Researcher: The target is a FIST domain-containing protein from Mycenaceae: MNQAFRQAASATVQRLQSKSQIATFLPQRLLLIGQGVAEPSDQVAADLESLAASAQSAATSLLCSSILAGHTSESDDFGDAAIWLGQGAFGKGQEQAVLKSLGLEGGQISSVELSPQTHIPKTVNASSTTPELQSLSAKLAELQDLYCFSLQSDSSDVIYSLVGRSKNGWEGLVGIGTWSDD

The starting nanobody, numbered sequentially along its chain, is: QVQLQESGGGLVQPGGSLRLSCAASGLTSDNYVMGWFRQAPGKEREFVAMILLSGGVTDYADSVKGRFTISRDNGKNTVYLQMDSLKPEDTAVYYCAAVLLRPGRLRRPSRYDSWGQGTQVTVSS

A model of the two together, with the target as the first chain:
């Protein structure tokens, strides 16, 4: 994985850690593991690392730092990290359970619409496609029950979670949008 | 060293048009982002538009979207800013900038390594 991608995902996790206690972070895999969740197998962890790398490659190709926050964010620093939630009930409607597993709480939860064609959050401007976006879209299409939501707290940061189910359990991506207005 | 040369600034009436050009030399690949920033008197330098040379992906500030168009030549070493429907608030010095592609929105001036000298655009009745 590209060193810049590792730095951007690590910056996201560090920003989340400054706000609250969060789940276990495996920096070599750019992976957040939900509280009380067993580490995934090596193959699942490698697939999640590949998902995070693909998300960051797509974001970079579209001139944003996070594919989840997309063009609504002014950030240059915060990339997406993978999340592993394991077994359990984490489908749409269970956003508070996802946040609790990640050690995040407090604030306004809002649904984020995904493009039916690409599965990418509509925070990304829809007029362009790139090979990197197509690669990410193909990975997301393999997940069942895919959904996205945001958490807005007292700060200017908005935390985005994209969640889906594989045959091995619930997984996805987490990212941060920030405001840096003139 | 990347070097940038702007041209095309001038005086124009409200509702008029101008086309700015930026010629780049020293690009080591087509994997650069080139963009335009502007600075009005007493204000900080602000983002206007940018283009990724390799794929043609563009981004615009909300204040200029629909009125300005960024483009590149086939050689991918010159970018253009077509400015239509100009308003007095568009009056500023316009700067070309370049950076090798990296993660981010790349709307902040601090993210760009190379800058042109600037060209004055004045929109006045």
């Amino acid at each position: 994985m590209n060193q810049a991608f590792r730095q951007a995902a690590s910056a996201t996790v560090q920003r989340l850690q400054s706000k609250s206690q969060i789940a276990t972070f495996l920096p070599q895999r750019l992976l957040l593991i939900g509280q009380g969740v067993a580490e995934p197998s090596d193959q699942v962890a490698a697939d999640l690392e590949s998902l995070a790398a693909s998300a960051q490659s797509a974001a970079t190709s579209l001139l944003c730092s996070s594919i989840l926050a997309g063009h609504t964010s002014e950030s240059d620093d915060f990339g997406d990290a993978a999340i592993w939630l394991g077994q359990g009930a984490f489908g749409k409607g269970q956003e508070q359970a996802v946040l609790k597993s990640l050690g995040l709480e407090g604030g306004q939860i809002s649904s984020v619409e995904l493009s039916p064609q690409t599965h990418i959050p509509k925070t990304v401007n829809a007029s362009s496609t790139t090979p990197e976006l197509q690669s990410l879209s193909a990975k997301l299409a393999e997940l069942q029950d895919l959904y996205c939501f945001s958490l807005q707290s007292d700060s200017s940061d908005v935390i985005y979670s994209l969640v889906g189910r594989s045959k091995n359990g619930w997984e996805g991506l987490v990212g941060i949008g920030t405001w840096s207005d003139d | 060293q990347v070097q940038l040369q702007e041209s095309g600034g001038g005086l124009v009436q409200p509702g008029g048009s101008l086309r700015l050009s930026c010629a780049a030399s020293g690009l080591t690949s087509d994997n650069y982002v080139m963009g335009w920033f502007r600075q009005a008197p007493g204000k900080e330098r602000e983002f206007v538009a940018m283009i990724l040379l390799s794929g043609g992906v563009t981004d615009y500030a909300d204040s200029v979207k629909g009125r300005f168009t960024i483009s590149r030549d086939n050689g991918k070493n010159t970018v253009y800013l077509q400015m239509d429907s100009l308003k007095p608030e568009d009056t500023a010095v316009y700067y070309c900038a370049a950076v090798l592609l990296r993660p981010g929105r790349l709307r902040r001036p601090s993210r760009y390594d190379s800058w042109g000298q600037g060209t004055q655009v004045t929109v006045s009745s």

Modeller: Every structure and outcome here is predicted, and none comes from measurement.

Researcher: The first round is R105→G in the binder's CDR3. The arginine lies against target C64, H71 and E74 and hydrogen-bonds with L63, H71, S73, S75 and D76. Suppose this substitution were present. Would the nanobody become a poorer binder?

Modeller: No, it is predicted to be a better one, and becomes the running best. G105 keeps only a backbone bond with target D76, but binder R107 and R108 now bond to D76 too, and L52 meets target L63. Binder R107 loses its salt bridge to E74, and G104 its bond to C64. Glycine probably lets the loop settle around D76.

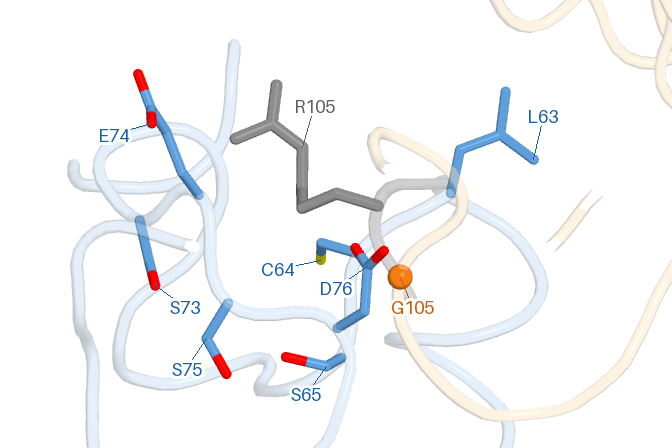
R105→G near target L63, S73 and D76, with the old side chain gray, the new one orange and target residues blue. Each close-up shows one of several predicted models, with close polar atoms joined by dashes; some don't hold up in repeat predictions, and the text doesn't count them.

Researcher: Binder P103, also in CDR3, rests on A4 and F5 in a target helix. Does P103→Y sacrifice binding strength?

Modeller: Yes, predicted strength falls sharply, and the binder finds no reliable placement. With no contacts to interpret, I can only suggest that this particular loop accommodates the swap poorly.

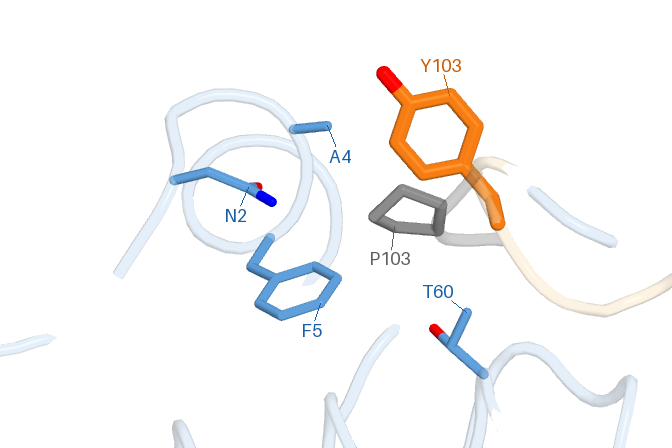
P103→Y beside target N2, A4 and F5.

Researcher: R111 in CDR3 lies against target D76 and hydrogen-bonds to its backbone. Tell me if R111→I compromises binding.

Modeller: Yes, predicted binding is compromised. Isoleucine makes no lasting contact, and binder R108 also loses its hold on D76. A short hydrocarbon side chain seems ill suited to this acidic loop, offering neither positive charge nor a hydrogen-bond donor.

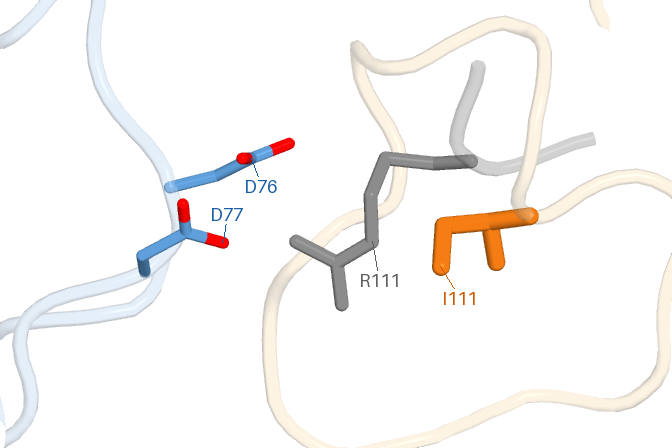
R111→I near target D76 and D77.

Researcher: Suppose G55→S + R102→Q + P103→Y were present. G55 in CDR2 has no stable contact, R102 in CDR3 grazes target T60, and P103 rests on A4 and F5. Would this be a poorer binder?

Modeller: No, a better one in the prediction, and all three enter the running best. S55 stays off the target, Q102 brushes N2 and T60, and Y103 sits against A4. Tyrosine alone did badly, so its effect apparently depends on one or both companions. These sparse contacts don't explain the gain.

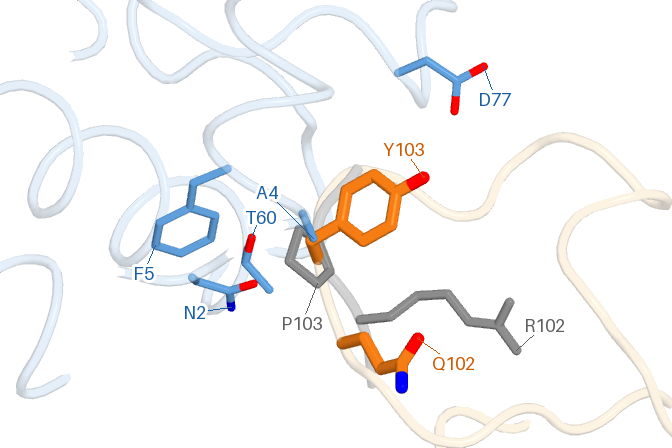
P103→Y and R102→Q near target N2, A4, F5 and T60.

Researcher: Binder Q102 only skims target N2 and T60. Does Q102→V sacrifice strength?

Modeller: No, computed strength is about preserved, and the running best keeps glutamine. Valine skims A4 and T60. Binder G105 gains a backbone bond with target C64, while R111 loses a salt bridge to D77. Neither side chain at 102 engages much, which may explain the tie.

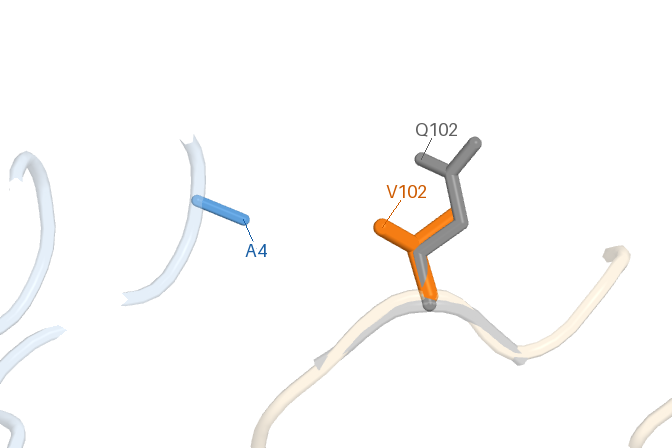
Q102→V beside target A4.

Researcher: Tell me if L106→F + R107→K + R111→K, all in CDR3, compromises binding. L106 and R107 bond to target D76 through their backbones, while R111 holds D76 and forms a salt bridge with D77.

Modeller: Yes, the modelled binding is weaker. The D76 bonds survive, and binder F106 and V33 reach target L63, but K111 lacks the D77 bridge. Lysine keeps the charge without arginine's broad hydrogen-bonding head, which could matter, though the three effects can't be separated here.

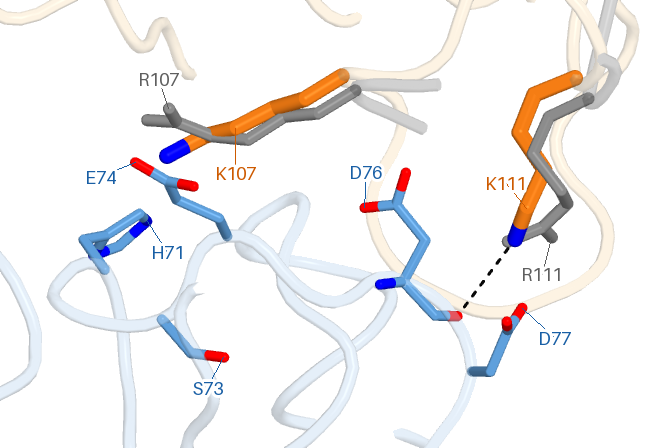
R107→K and R111→K near target E74, D76 and D77.

Researcher: Suppose L106→F were present alone, at that backbone link to target D76. Would the binder be poorer?

Modeller: Yes, far poorer by prediction. F106 keeps the link and leans on target L63, and binder Y103 bonds to the backbones of S65 and G79. Yet R111 again loses D77, so that loss doesn't require lysine. The ring may shift the loop unfavorably, though the contacts hardly account for so large a drop.

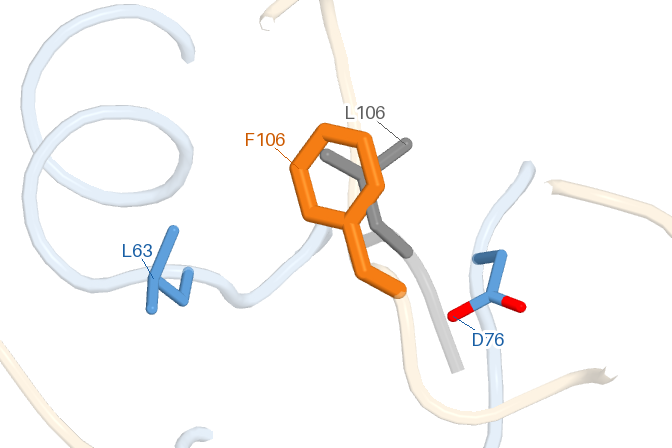
L106→F between target L63 and D76.

Researcher: The backbone of G104, in CDR3, hydrogen-bonds to T60 in a target helix. Does G104→L sacrifice strength?

Modeller: Yes, a great deal of predicted strength. Leucine presses against T60, and the hydrogen bond is gone. A side chain here probably keeps the binder's backbone from coming close enough.

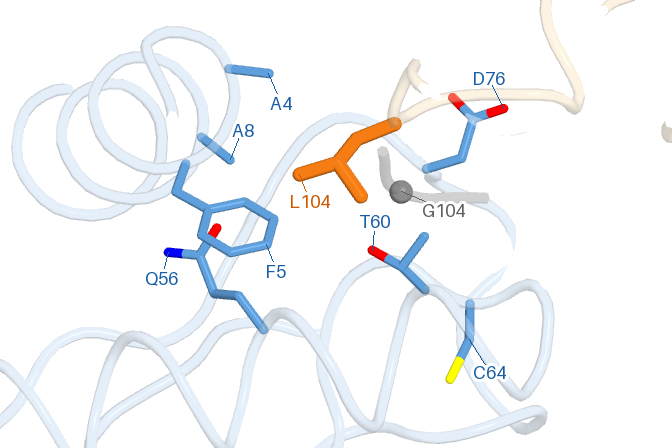
G104→L among target Q56, T60 and C64.

Researcher: Tell me if the smaller G104→A, at the same T60 contact, compromises binding.

Modeller: Yes, predicted binding suffers, though less than with leucine. Alanine touches target S65 and also forfeits the T60 bond. New contacts from binder Y103 to N2 and R107 to D76 don't compensate. Even a methyl group seems too much, or the turn may need backbone angles that favor glycine.

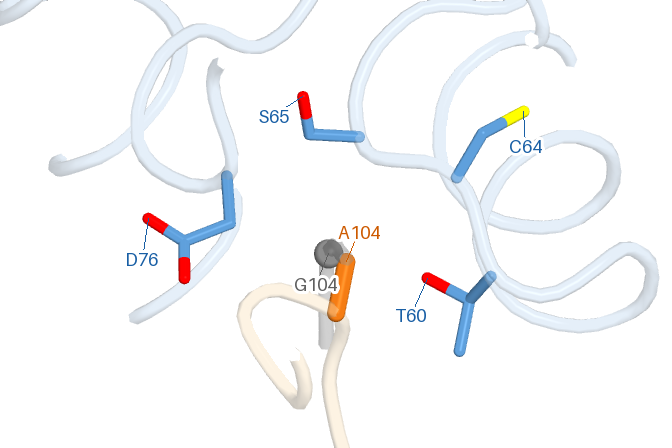
G104→A near target T60, C64 and S65.

Researcher: Suppose Y103→F + G105→P + L106→R were present. Y103 rests on target A4, while G105 and L106 make backbone bonds to D76. Would binding be poorer?

Modeller: No, it is expected to be about as good, so the running best stands. F103 touches target F5, A8, Q56, S65, D77 and G79. P105 lies against L63, C64, S65 and D76, and R106 bonds to the D76 backbone. Binder R107 and R108 add salt bridges to D76 and D181. These gains may be offset, since proline has no backbone hydrogen to donate.

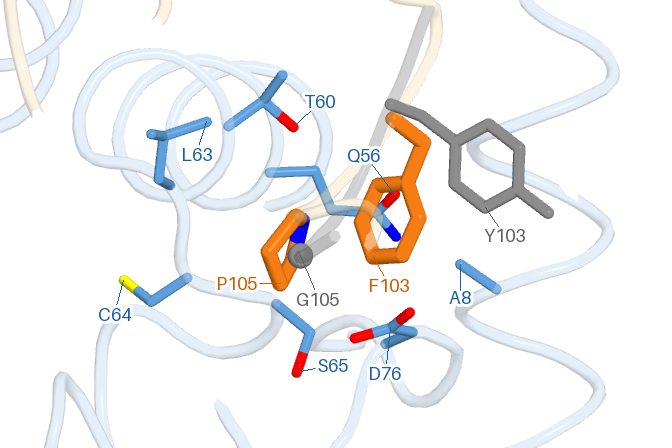
Y103→F and G105→P near target A8, Q56, L63 and D76.

Researcher: In CDR2, binder L52 lies against target L63. Does L52→S sacrifice strength?

Modeller: No, predicted strength improves, and serine joins the running best. It hardly reaches L63, but binder L101 now contacts that residue, and Y103 gains contact with target S65 and a bond to the D76 backbone. Trimming CDR2 probably leaves CDR3 room to seat more closely.

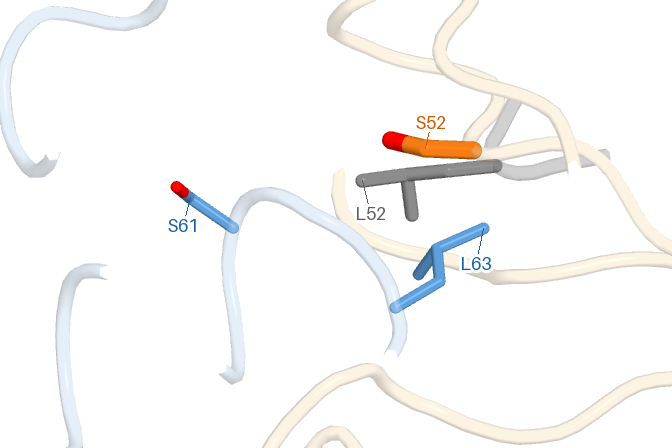
L52→S beside target S61 and L63.

Researcher: Tell me if L106→I compromises binding. The leucine's contact is still its backbone bond to target D76.

Modeller: Yes, severely, according to the prediction. That bond persists, but binder Y103 loses its S65 contact and D76 bond, and G104 loses a backbone bond with target C64. Isoleucine branches right beside the backbone, which may bend the loop and displace its neighbors.

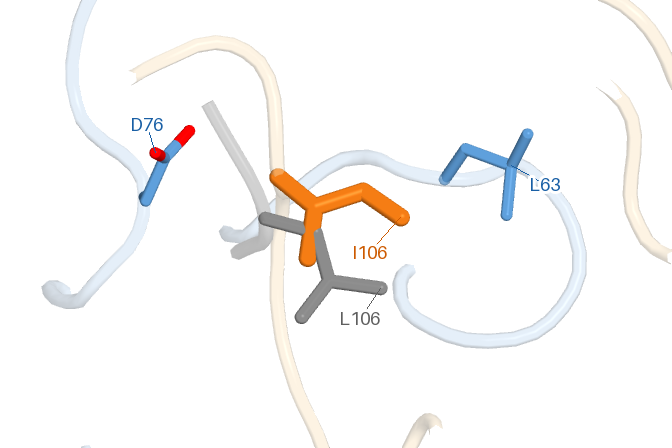
L106→I near target L63 and D76.

Researcher: Binder Y103 now touches target A4, F5, A8, S65 and D76, and bonds to the D76 backbone. Suppose Y103→F were present. Would the binder be poorer?

Modeller: No, about as good in the model, and tyrosine stays. Phenylalanine loses D76 but keeps the rest. That suggests the ring's fit against the helix matters more than the hydroxyl.

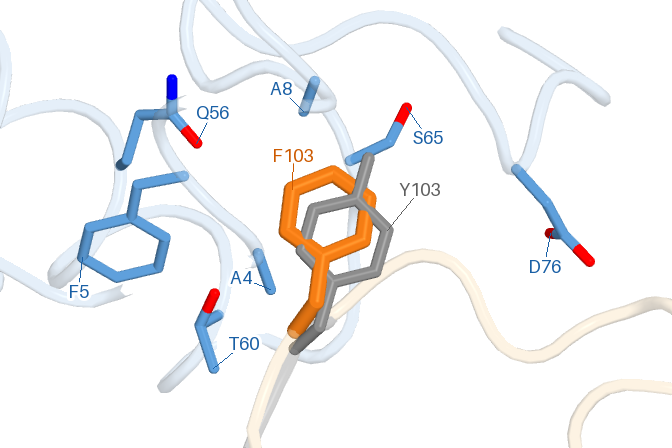
Y103→F beside target A4, F5, A8 and S65.

Researcher: S52 and T58 in CDR2 brush target L63, and L101 in CDR3 sits on T60 and L63. Does S52→T + T58→L + L101→R sacrifice strength?

Modeller: Yes, the predicted loss is large, with no dependable binding arrangement. Extra bulk and a charge around hydrophobic L63 are plausible causes, but no single substitution can be blamed.

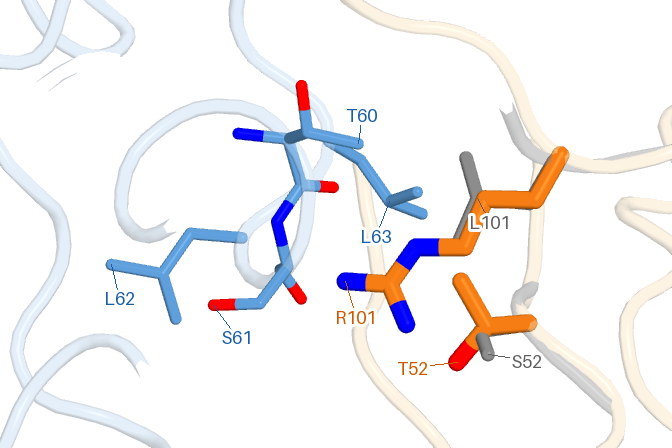
L101→R and S52→T, laid onto the earlier design's pose, near target T60, L62 and L63.

Researcher: Tell me if V57→L + Y103→K + L106→R compromises binding. V57 in CDR2 touches target L62 and L63, Y103 spans the A4 helix, S65 and D76, and L106 bonds to D76.

Modeller: Yes, predicted binding is far worse, and again no placement is convincing. Arginine at 106 was tolerated in another combination, so I suspect the lysine facing a nonpolar patch or crowding at 57, though neither is isolated.

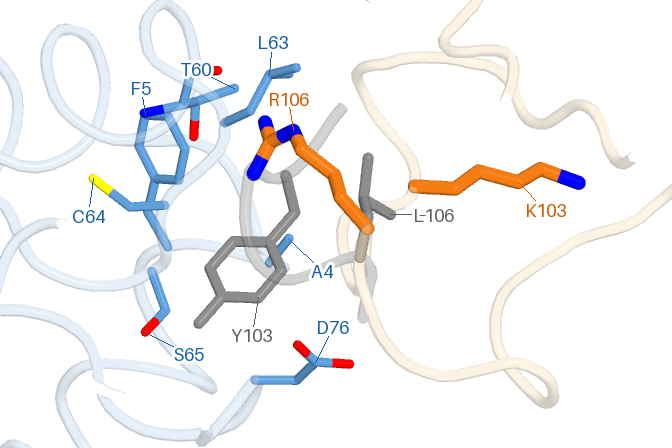
Y103→K and L106→R, laid onto the earlier design's pose, near target A4, F5 and D76.

Researcher: Binder G105 now just grazes target C64, S65 and D76. Suppose G105→R restored the starting residue. Would the binder be poorer?

Modeller: Yes, it is predicted to be poorer. Arginine meets target C64 and bonds to the S73 backbone. Binder Y103 trades its A4 contact and D76 bond for bonds to S65, F78 and G79, and L101 leaves L63. The long side chain seems to earn its contacts by unseating the rest of the loop.

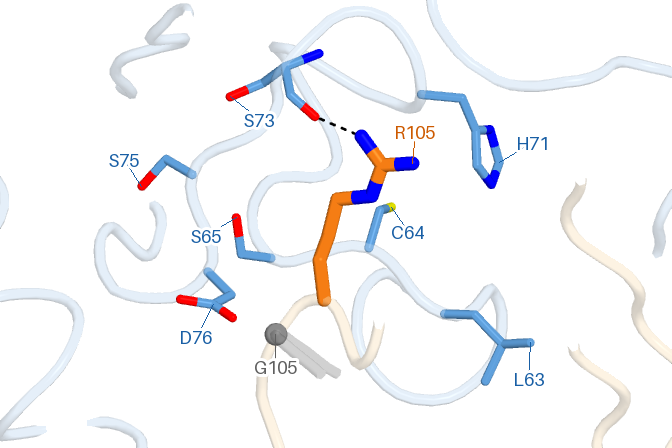
G105→R near target C64, S73 and D76.

Researcher: Does Q102→R + Y103→A + G105→R sacrifice strength? Q102 skims target N2, A4, F5 and T60, Y103 reaches from A4 to D76, and G105 lies lightly by C64, S65 and D76.

Modeller: Yes, computed strength drops. R102 and A103 make only glancing contacts. R105 bonds extensively with target H71, S73, S75 and D76, and both it and R107 form salt bridges with E74. But binder L101 loses L63 and G104 loses T60. The polar network apparently can't replace those contacts and the ring.

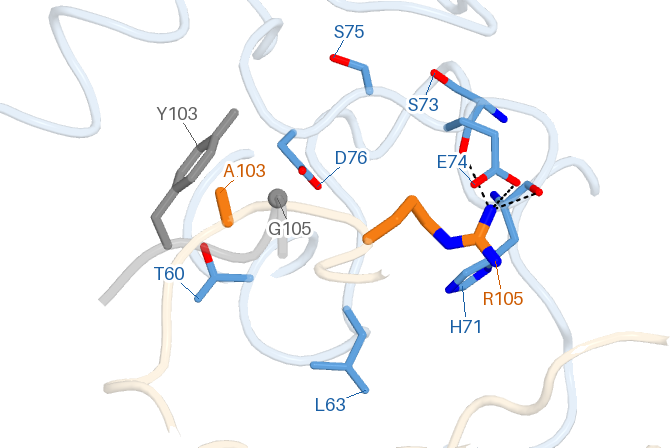
Y103→A and G105→R near target T60, H71, E74 and D76.

Researcher: Tell me if L101→P + Y103→P + G105→R compromises binding. L101 covers target T60 and L63, Y103 lies across A4, F5, A8, S65 and D76, and G105 is close to C64.

Modeller: Yes, heavily, in the prediction. P101 scarcely reaches T60, and P103 keeps only A4 and F5. R105 contacts L63, C64, H71, S73 and D76, but binder G104 loses its bonds to both T60 and C64, and R107 slips off E74. Two prolines and a bulky arginine may together prevent the loop's close fit.

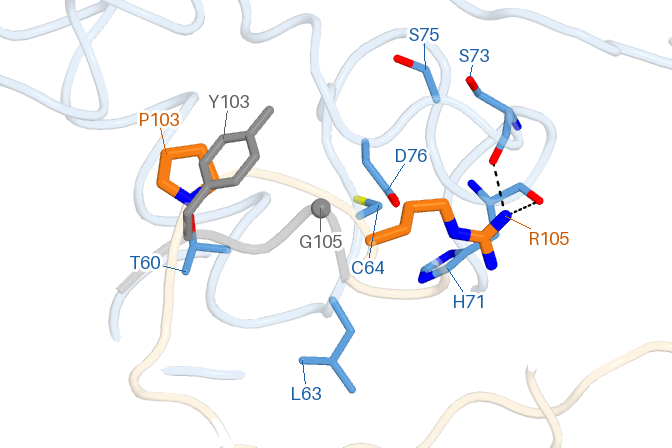
Y103→P and G105→R near target T60, L63, C64 and H71.

Researcher: Which design is best overall?

Modeller: The one carrying L52→S + G55→S + R102→Q + P103→Y + R105→G. It has a confidently modelled interface and is predicted to bind far better than the start: QVQLQESGGGLVQPGGSLRLSCAASGLTSDNYVMGWFRQAPGKEREFVAMISLSSGVTDYADSVKGRFTISRDNGKNTVYLQMDSLKPEDTAVYYCAAVLLQYGGLRRPSRYDSWGQGTQVTVSS

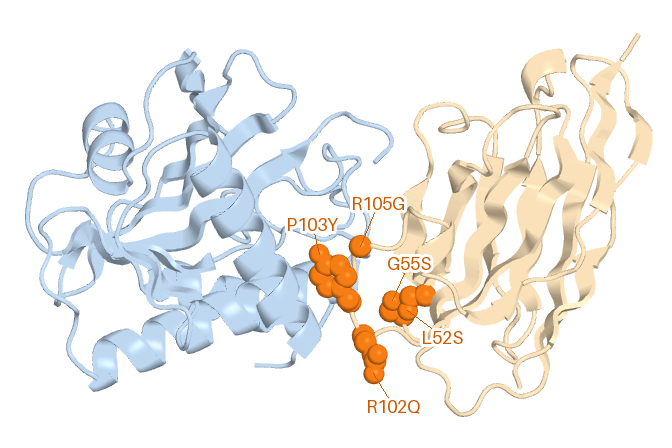
The final complex, with the target pale blue, the binder pale orange and side chains that differ from the start as orange spheres.

Researcher: What does this target want from a binder?

Modeller: The predictions favor a CDR3 whose backbone lies close to the target. Glycine at binder 104 bonds to target T60 and C64, and glycine does better than arginine at 105. The backbones of binder 106 to 108 gather around target D76, while R108 and R111 supply positive charge to D76 and D77.

Target L62 and L63 are met by hydrophobic side chains, from binder M50, V57 and L101, with serine preferred to leucine at 52. The patch at target A4, F5 and A8 takes either tyrosine or phenylalanine at 103, although tyrosine works only in the company of substitutions at 55 and 102. Position 102 itself accepts glutamine or valine.

The predictions disfavor side chains at 104, phenylalanine or isoleucine at 106, isoleucine at 111, and combinations that add bulk and charge around target L63. Binder D62 remains near the like-charged target E74, a possible repulsion that no round examines. Throughout, extra contacts at one residue seem worth little when they disturb how the whole loop sits.